Mutating a minibinder against a DUF469 family protein

The target was a DUF469 family protein from an Acidobacteriota bacterium.

Target sequence: MGMVKSKLKRRLRKKFHLGEFQEFGFDVSVNFKKGNGEIQFDKFWNAFIGEIEKNGLVCGGGGDYNGWQVFVTSERKFASPTSSDKERIRIWLESCFEVENCKVGEFLDAWNDPKWNY

Starting binder, 79 residues: MKLVEIEANSIEAVAEDLKEEFKDDDKVKVKQSERRLSVRYGDLFGFLQFSDRDERRPLHVKLFLDEEDGTPWLLARRV

The site comprised a glycine-rich target strand (C59 to G62), nearby strand residues (W68, V70), a helix face (W45, I49, E53) and surrounding loops. Below, target residues are marked as such, and all others belong to the binder. Nothing was measured experimentally; every structure and binding effect was a computational prediction.

1. The predicted effect of F47Y on binding was unfavorable relative to the start. F47, on binder strand 4, had rested against target W45, G62, W68 and V70. Tyrosine kept the backbone hydrogen bond to target G61 but lay against target W45 and I49, suggesting that its hydroxyl fitted the largely nonpolar pocket poorly.

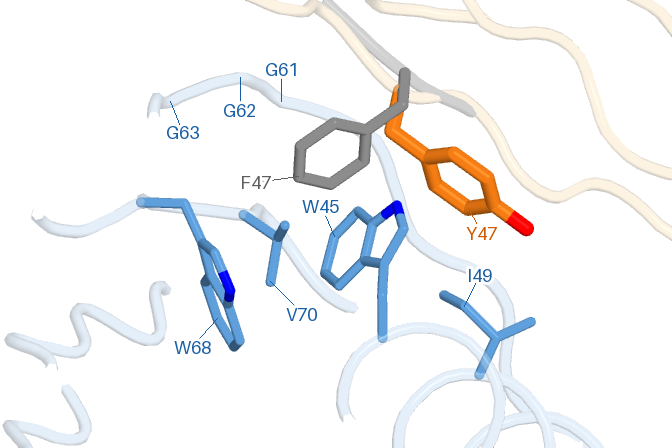
F47Y near target W45, I49, W68 and V70, with the old side chain gray, the new one orange and target residues blue. These views use one predicted model apiece and draw its polar contacts as dashes; the description keeps to bonds found in a majority of the models.

2. The modeled complex suggested that F50L with V79W loosened binding versus the running best. Both positions lay in loops. Leucine gave up most of the packing against target V58, while tryptophan traded a backbone hydrogen bond to target K77 for contact with target W111. Either loss could have mattered.

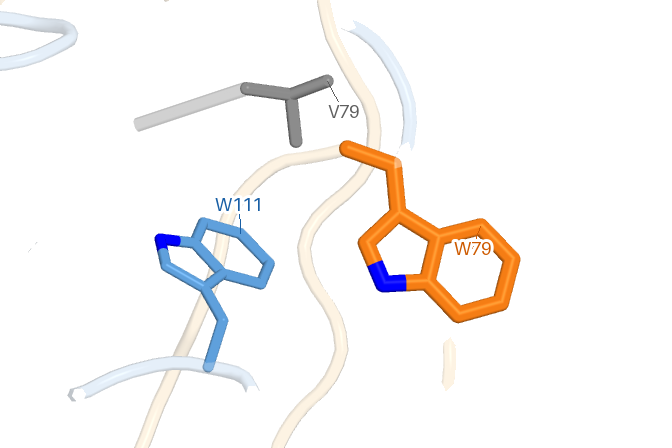
V79W beside target W111.

3. With F50M and L74G, predicted association deteriorated sharply, and the binder could not be placed reliably. F50 had contacted target V58, and L74, on strand 6, had paired backbones with target G61. Glycine may have made that strand too flexible, although it was not tested alone.

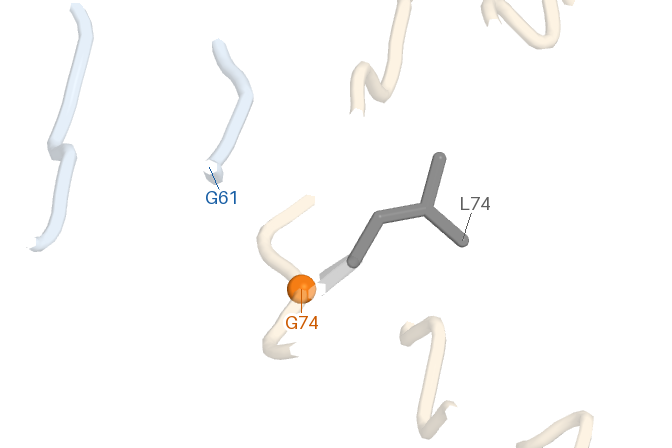
L74G beside target G61.

4. The F45Y and Q49W mutations seemed to hurt modeled binding and left the pose uncertain. On strand 4, F45 had lain against target F41 and G63 to Y65, while Q49 had hydrogen-bonded to target E53 and the target C59 backbone. A bulky indole might have crowded this pairing, but no dependable contacts were available to check.

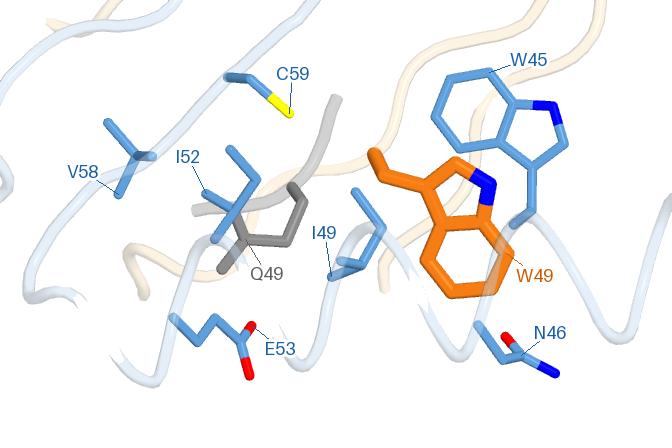
Q49W among target I49, E53, V58 and C59.

5. The computed effect of R35L with R53P was strongly unfavorable, and no trustworthy pose emerged. These loop arginines had formed salt bridges with target E53 and E75, respectively. Both charges disappeared, and proline may also have distorted its loop.

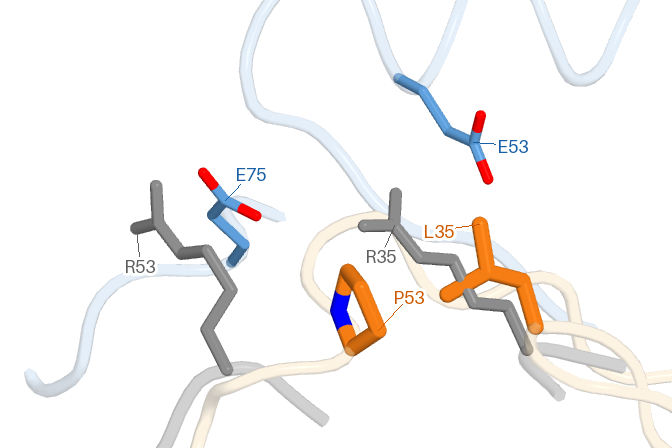
R35L and R53P, laid onto the earlier design's pose, with target E53 and E75.

6. Modeling suggested that G46P with F64M greatly loosened binding, with no settled placement. G46 had skimmed target G61 and G62, and F64, on strand 5, had contacted target Y118. Proline lacks an amide hydrogen and plausibly disrupted strand 4, though methionine could have contributed.

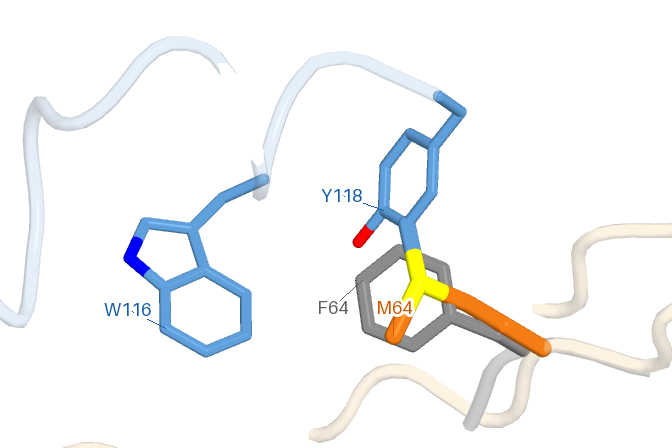
F64M near target W116 and Y118.

7. With F45Y alone, predicted association seemed to deteriorate. Tyrosine retained the backbone bond to target G63 and both contacted and hydrogen-bonded to target Y65, but lost packing against target F41, G63 and D64. The polar contact apparently did not repay that loss.

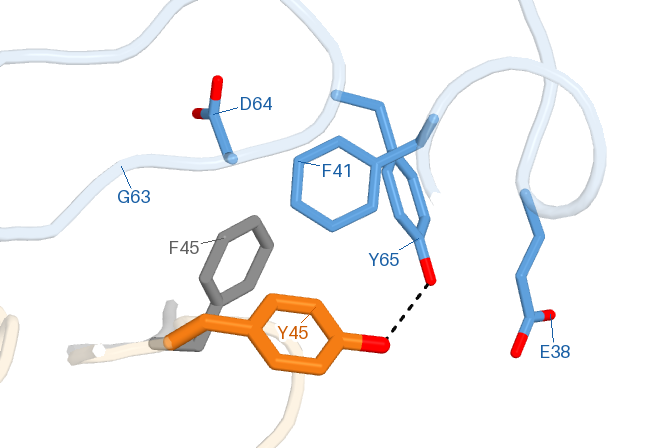
F45Y among target F41, G63, D64 and Y65.

8. The G46A and F50V mutations seemed to help predicted binding, and this mutant became the running best. Alanine, like glycine, only grazed target G61 and G62, and valine made little contact with target V58. Elsewhere, R36 gained packing against target W45, F45 against target W68 and R53 against target R76, while Q49 lost its hydrogen bond to target E53. Alanine may have steadied strand 4, but neither mutation was isolated.

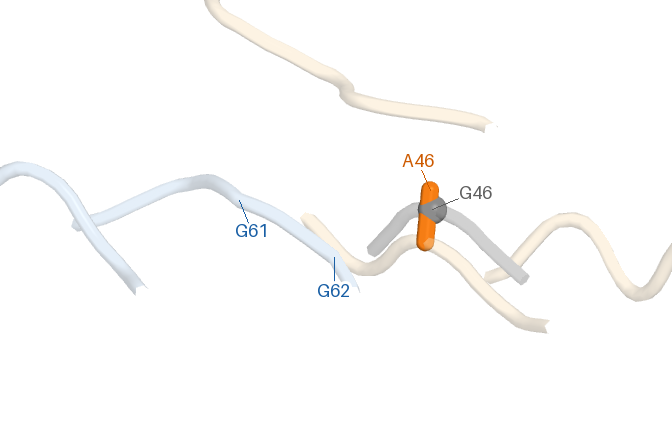
G46A beside target G61 and G62.

9. On this new background, the computed effect of F45Y was roughly null, and it was not kept. Tyrosine preserved the backbone bond to target G63 and packing against target Y65 and W68, but again lost packing against target F41, G63 and D64. The target W68 contact may have cushioned the loss this time.

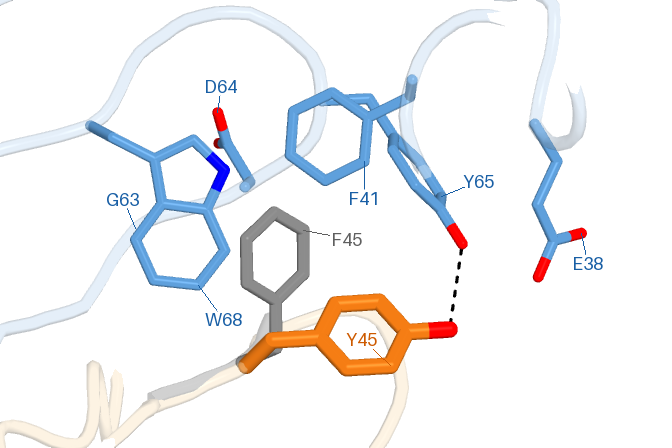
F45Y among target F41, G63, Y65 and W68.

10. The modeled complex suggested that P72D with L74Y, both on strand 6, loosened binding. Aspartate remained as peripheral as proline, while tyrosine lost the backbone bond between L74 and target G61. F45 also shifted its packing from target G63 to Y65 toward target W45. Disturbed strand pairing was a plausible cause.

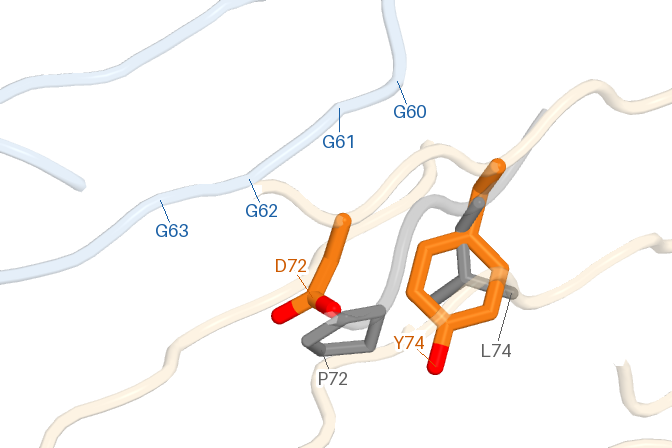
L74Y and P72D along target G60 to G63.

11. With R78M, predicted association seemed to weaken. This strand 6 position went from brushing target W111 to brushing target V58. Salt bridges appeared elsewhere, but packing was lost between R36 and target W45, F45 and target Y65, and Q49 and target E53, so the effect may have been indirect.

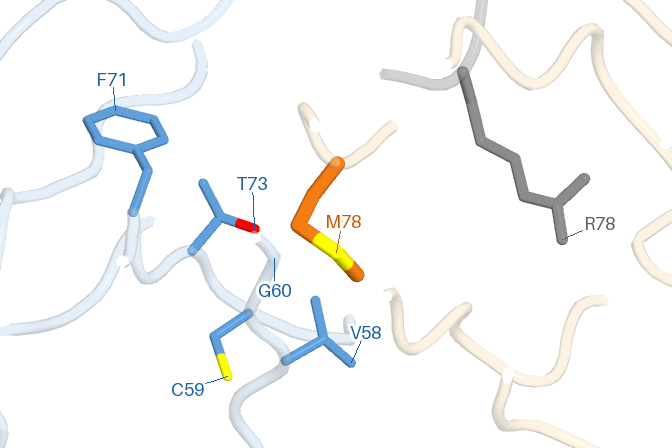
R78M, with the old binder laid onto the new pose, near target V58, F71 and T73.

12. The R77Y change seemed to help modeled binding and was carried forward. On strand 6, arginine had formed a salt bridge with target E23 and a hydrogen bond with target T73. Tyrosine surrendered both, stayed against target W111 and hydrogen-bonded to the target A110 backbone. F47 and L75 gained packing along the target's glycine run, although R40 lost its polar contacts and F45 left target Y65. An aromatic ring probably suited the neighboring tryptophan.

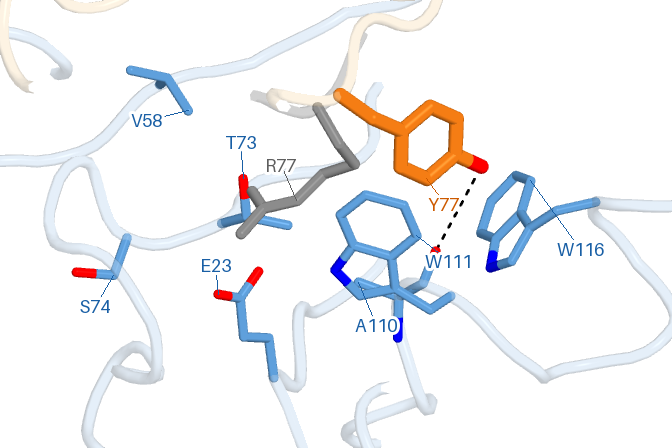
R77Y among target E23, T73, A110 and W111.

13. The predicted effect of D52P with P72I was favorable, and both joined the running best. Loop residue 52 went from no steady contact to grazing target E75, and residue 72 stayed marginal. R35 switched its salt bridge from target E53 to target E75, which R53 released. S38 gained packing against target W45, and W73 against target Y118. Proline may have stiffened the loop and isoleucine favored the strand, but their shares were unresolved.

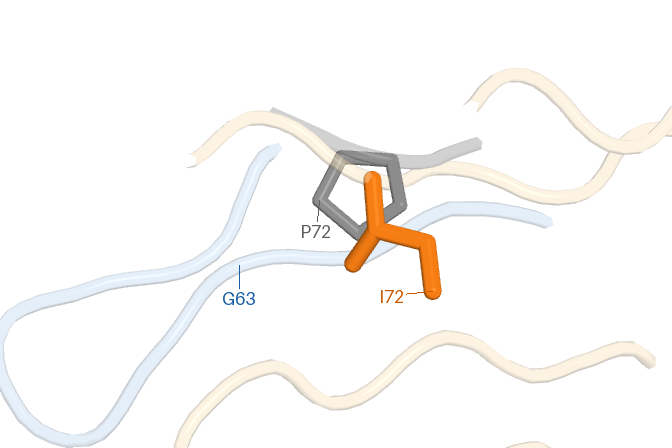
P72I beside target G63.

14. The modeled complex suggested that L48M with A76G loosened binding. Residue 48, on strand 4, still only skimmed target C59 and G60, and residue 76, on strand 6, had no steady target contact in either form. Polar contacts appeared elsewhere, while S38, F45 and Q49 each lost packing. Weaker internal support for the strands was one possible explanation.

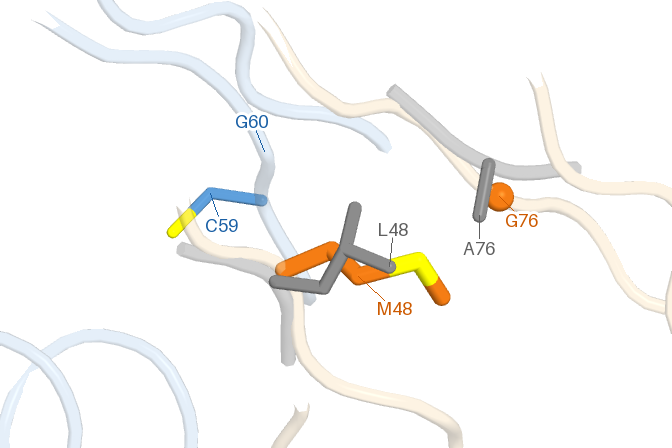
L48M and A76G with target C59 and G60.

15. With L44M and Q49R, predicted association deteriorated severely, leaving no reliable pose. L44 had been peripheral, whereas Q49 had nestled against target I49, E53 and V58 and hydrogen-bonded to the backbone of target L57 and C59. Arginine, longer and lacking a side-chain acceptor, probably could not reproduce that fit.

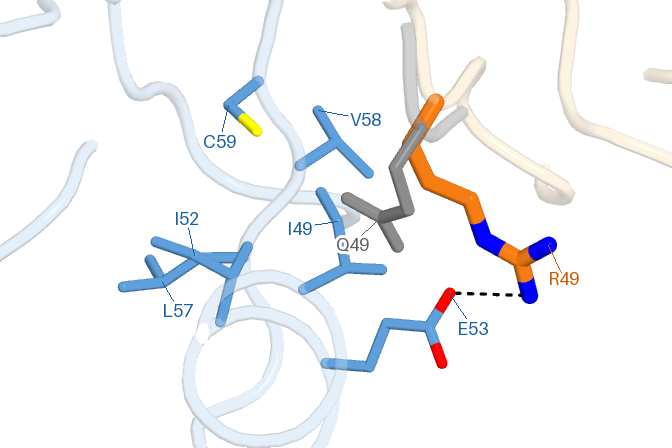
Q49R among target I49, E53, L57, V58 and C59.

16. The L44M change alone seemed to hurt computed binding. Light contact of this strand 4 residue with target G63 and D64 narrowed to the glycine, while W73 lost packing against target Y118 and L75 against target G60. The milder penalty suggested that Q49R had added substantially to the preceding loss.

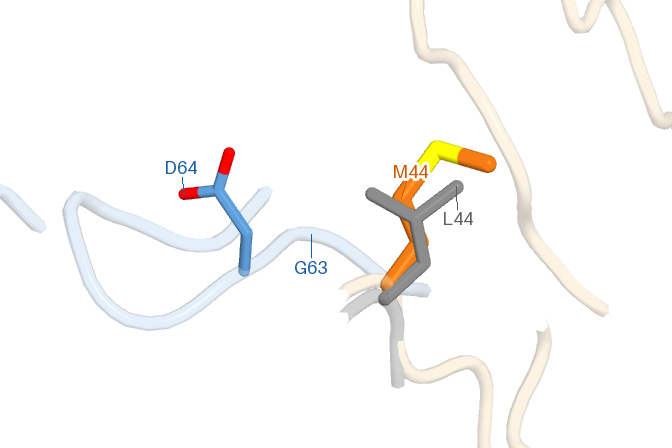
L44M beside target G63 and D64.

17. The predicted effect of F45I with H60R was unfavorable. Isoleucine kept the backbone bond to target G63 but lost the ring's packing against target W45 and W68. Residue 60, on strand 5, went from no steady contact to brushing target W111. Lost aromatic packing seemed the likelier cause, though the mutations were not separated.

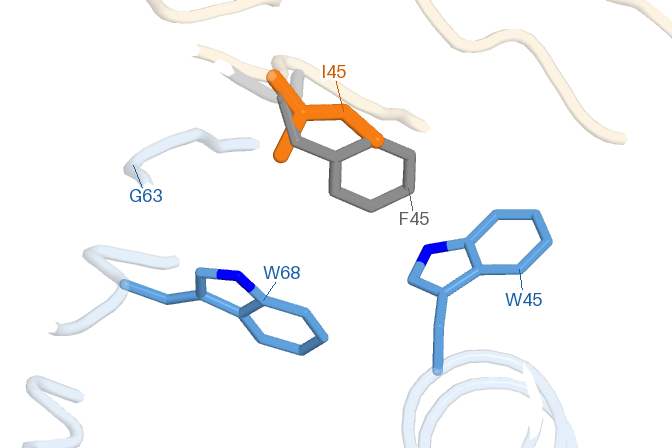
F45I among target W45, G63 and W68.

The overall best was mutant 13, carrying G46A, F50V, D52P, P72I and R77Y. It was predicted to bind far better than the start, with a confidently modeled interface.

Final sequence: MKLVEIEANSIEAVAEDLKEEFKDDDKVKVKQSERRLSVRYGDLFAFLQVSPRDERRPLHVKLFLDEEDGTIWLLAYRV

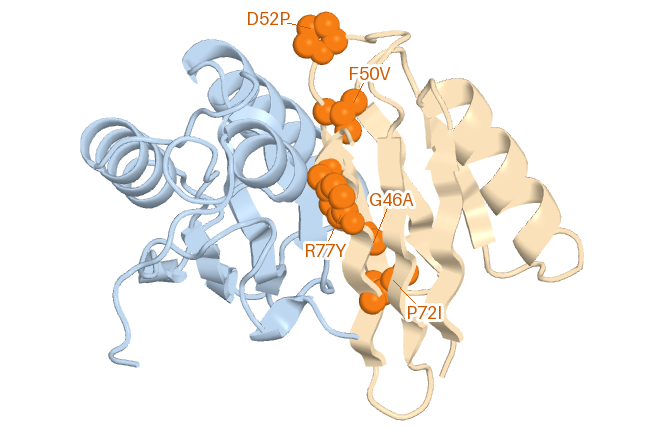
The final complex, with the target pale blue, the binder pale orange and side chains that differ from the start as orange spheres.

The predictions favored a binder that paired backbones with the target's glycine-rich stretch: F45 with target G63, F47 and L74 with target G61, and Q49 with target C59. Around that pairing, they favored phenylalanines at 45 and 47 against target W45 and W68, a neutral amide at 49, and tyrosine at 77 beside target W111. W73 and L75 supplied further packing, and R35 and R36 met target E75 and E53, though none of these was tested singly. Alanine at 46 with valine at 50, and proline at 52 with isoleucine at 72, were favored as pairs despite little direct contact. The models argued against a hydroxyl at 47 and methionine at 44 or 78, and showed no benefit from tyrosine at 45. With the less certain evidence of double mutants, they also disfavored tryptophan or arginine at 49, removing both loop arginines at 35 and 53, and introducing glycine or proline into the pairing strands.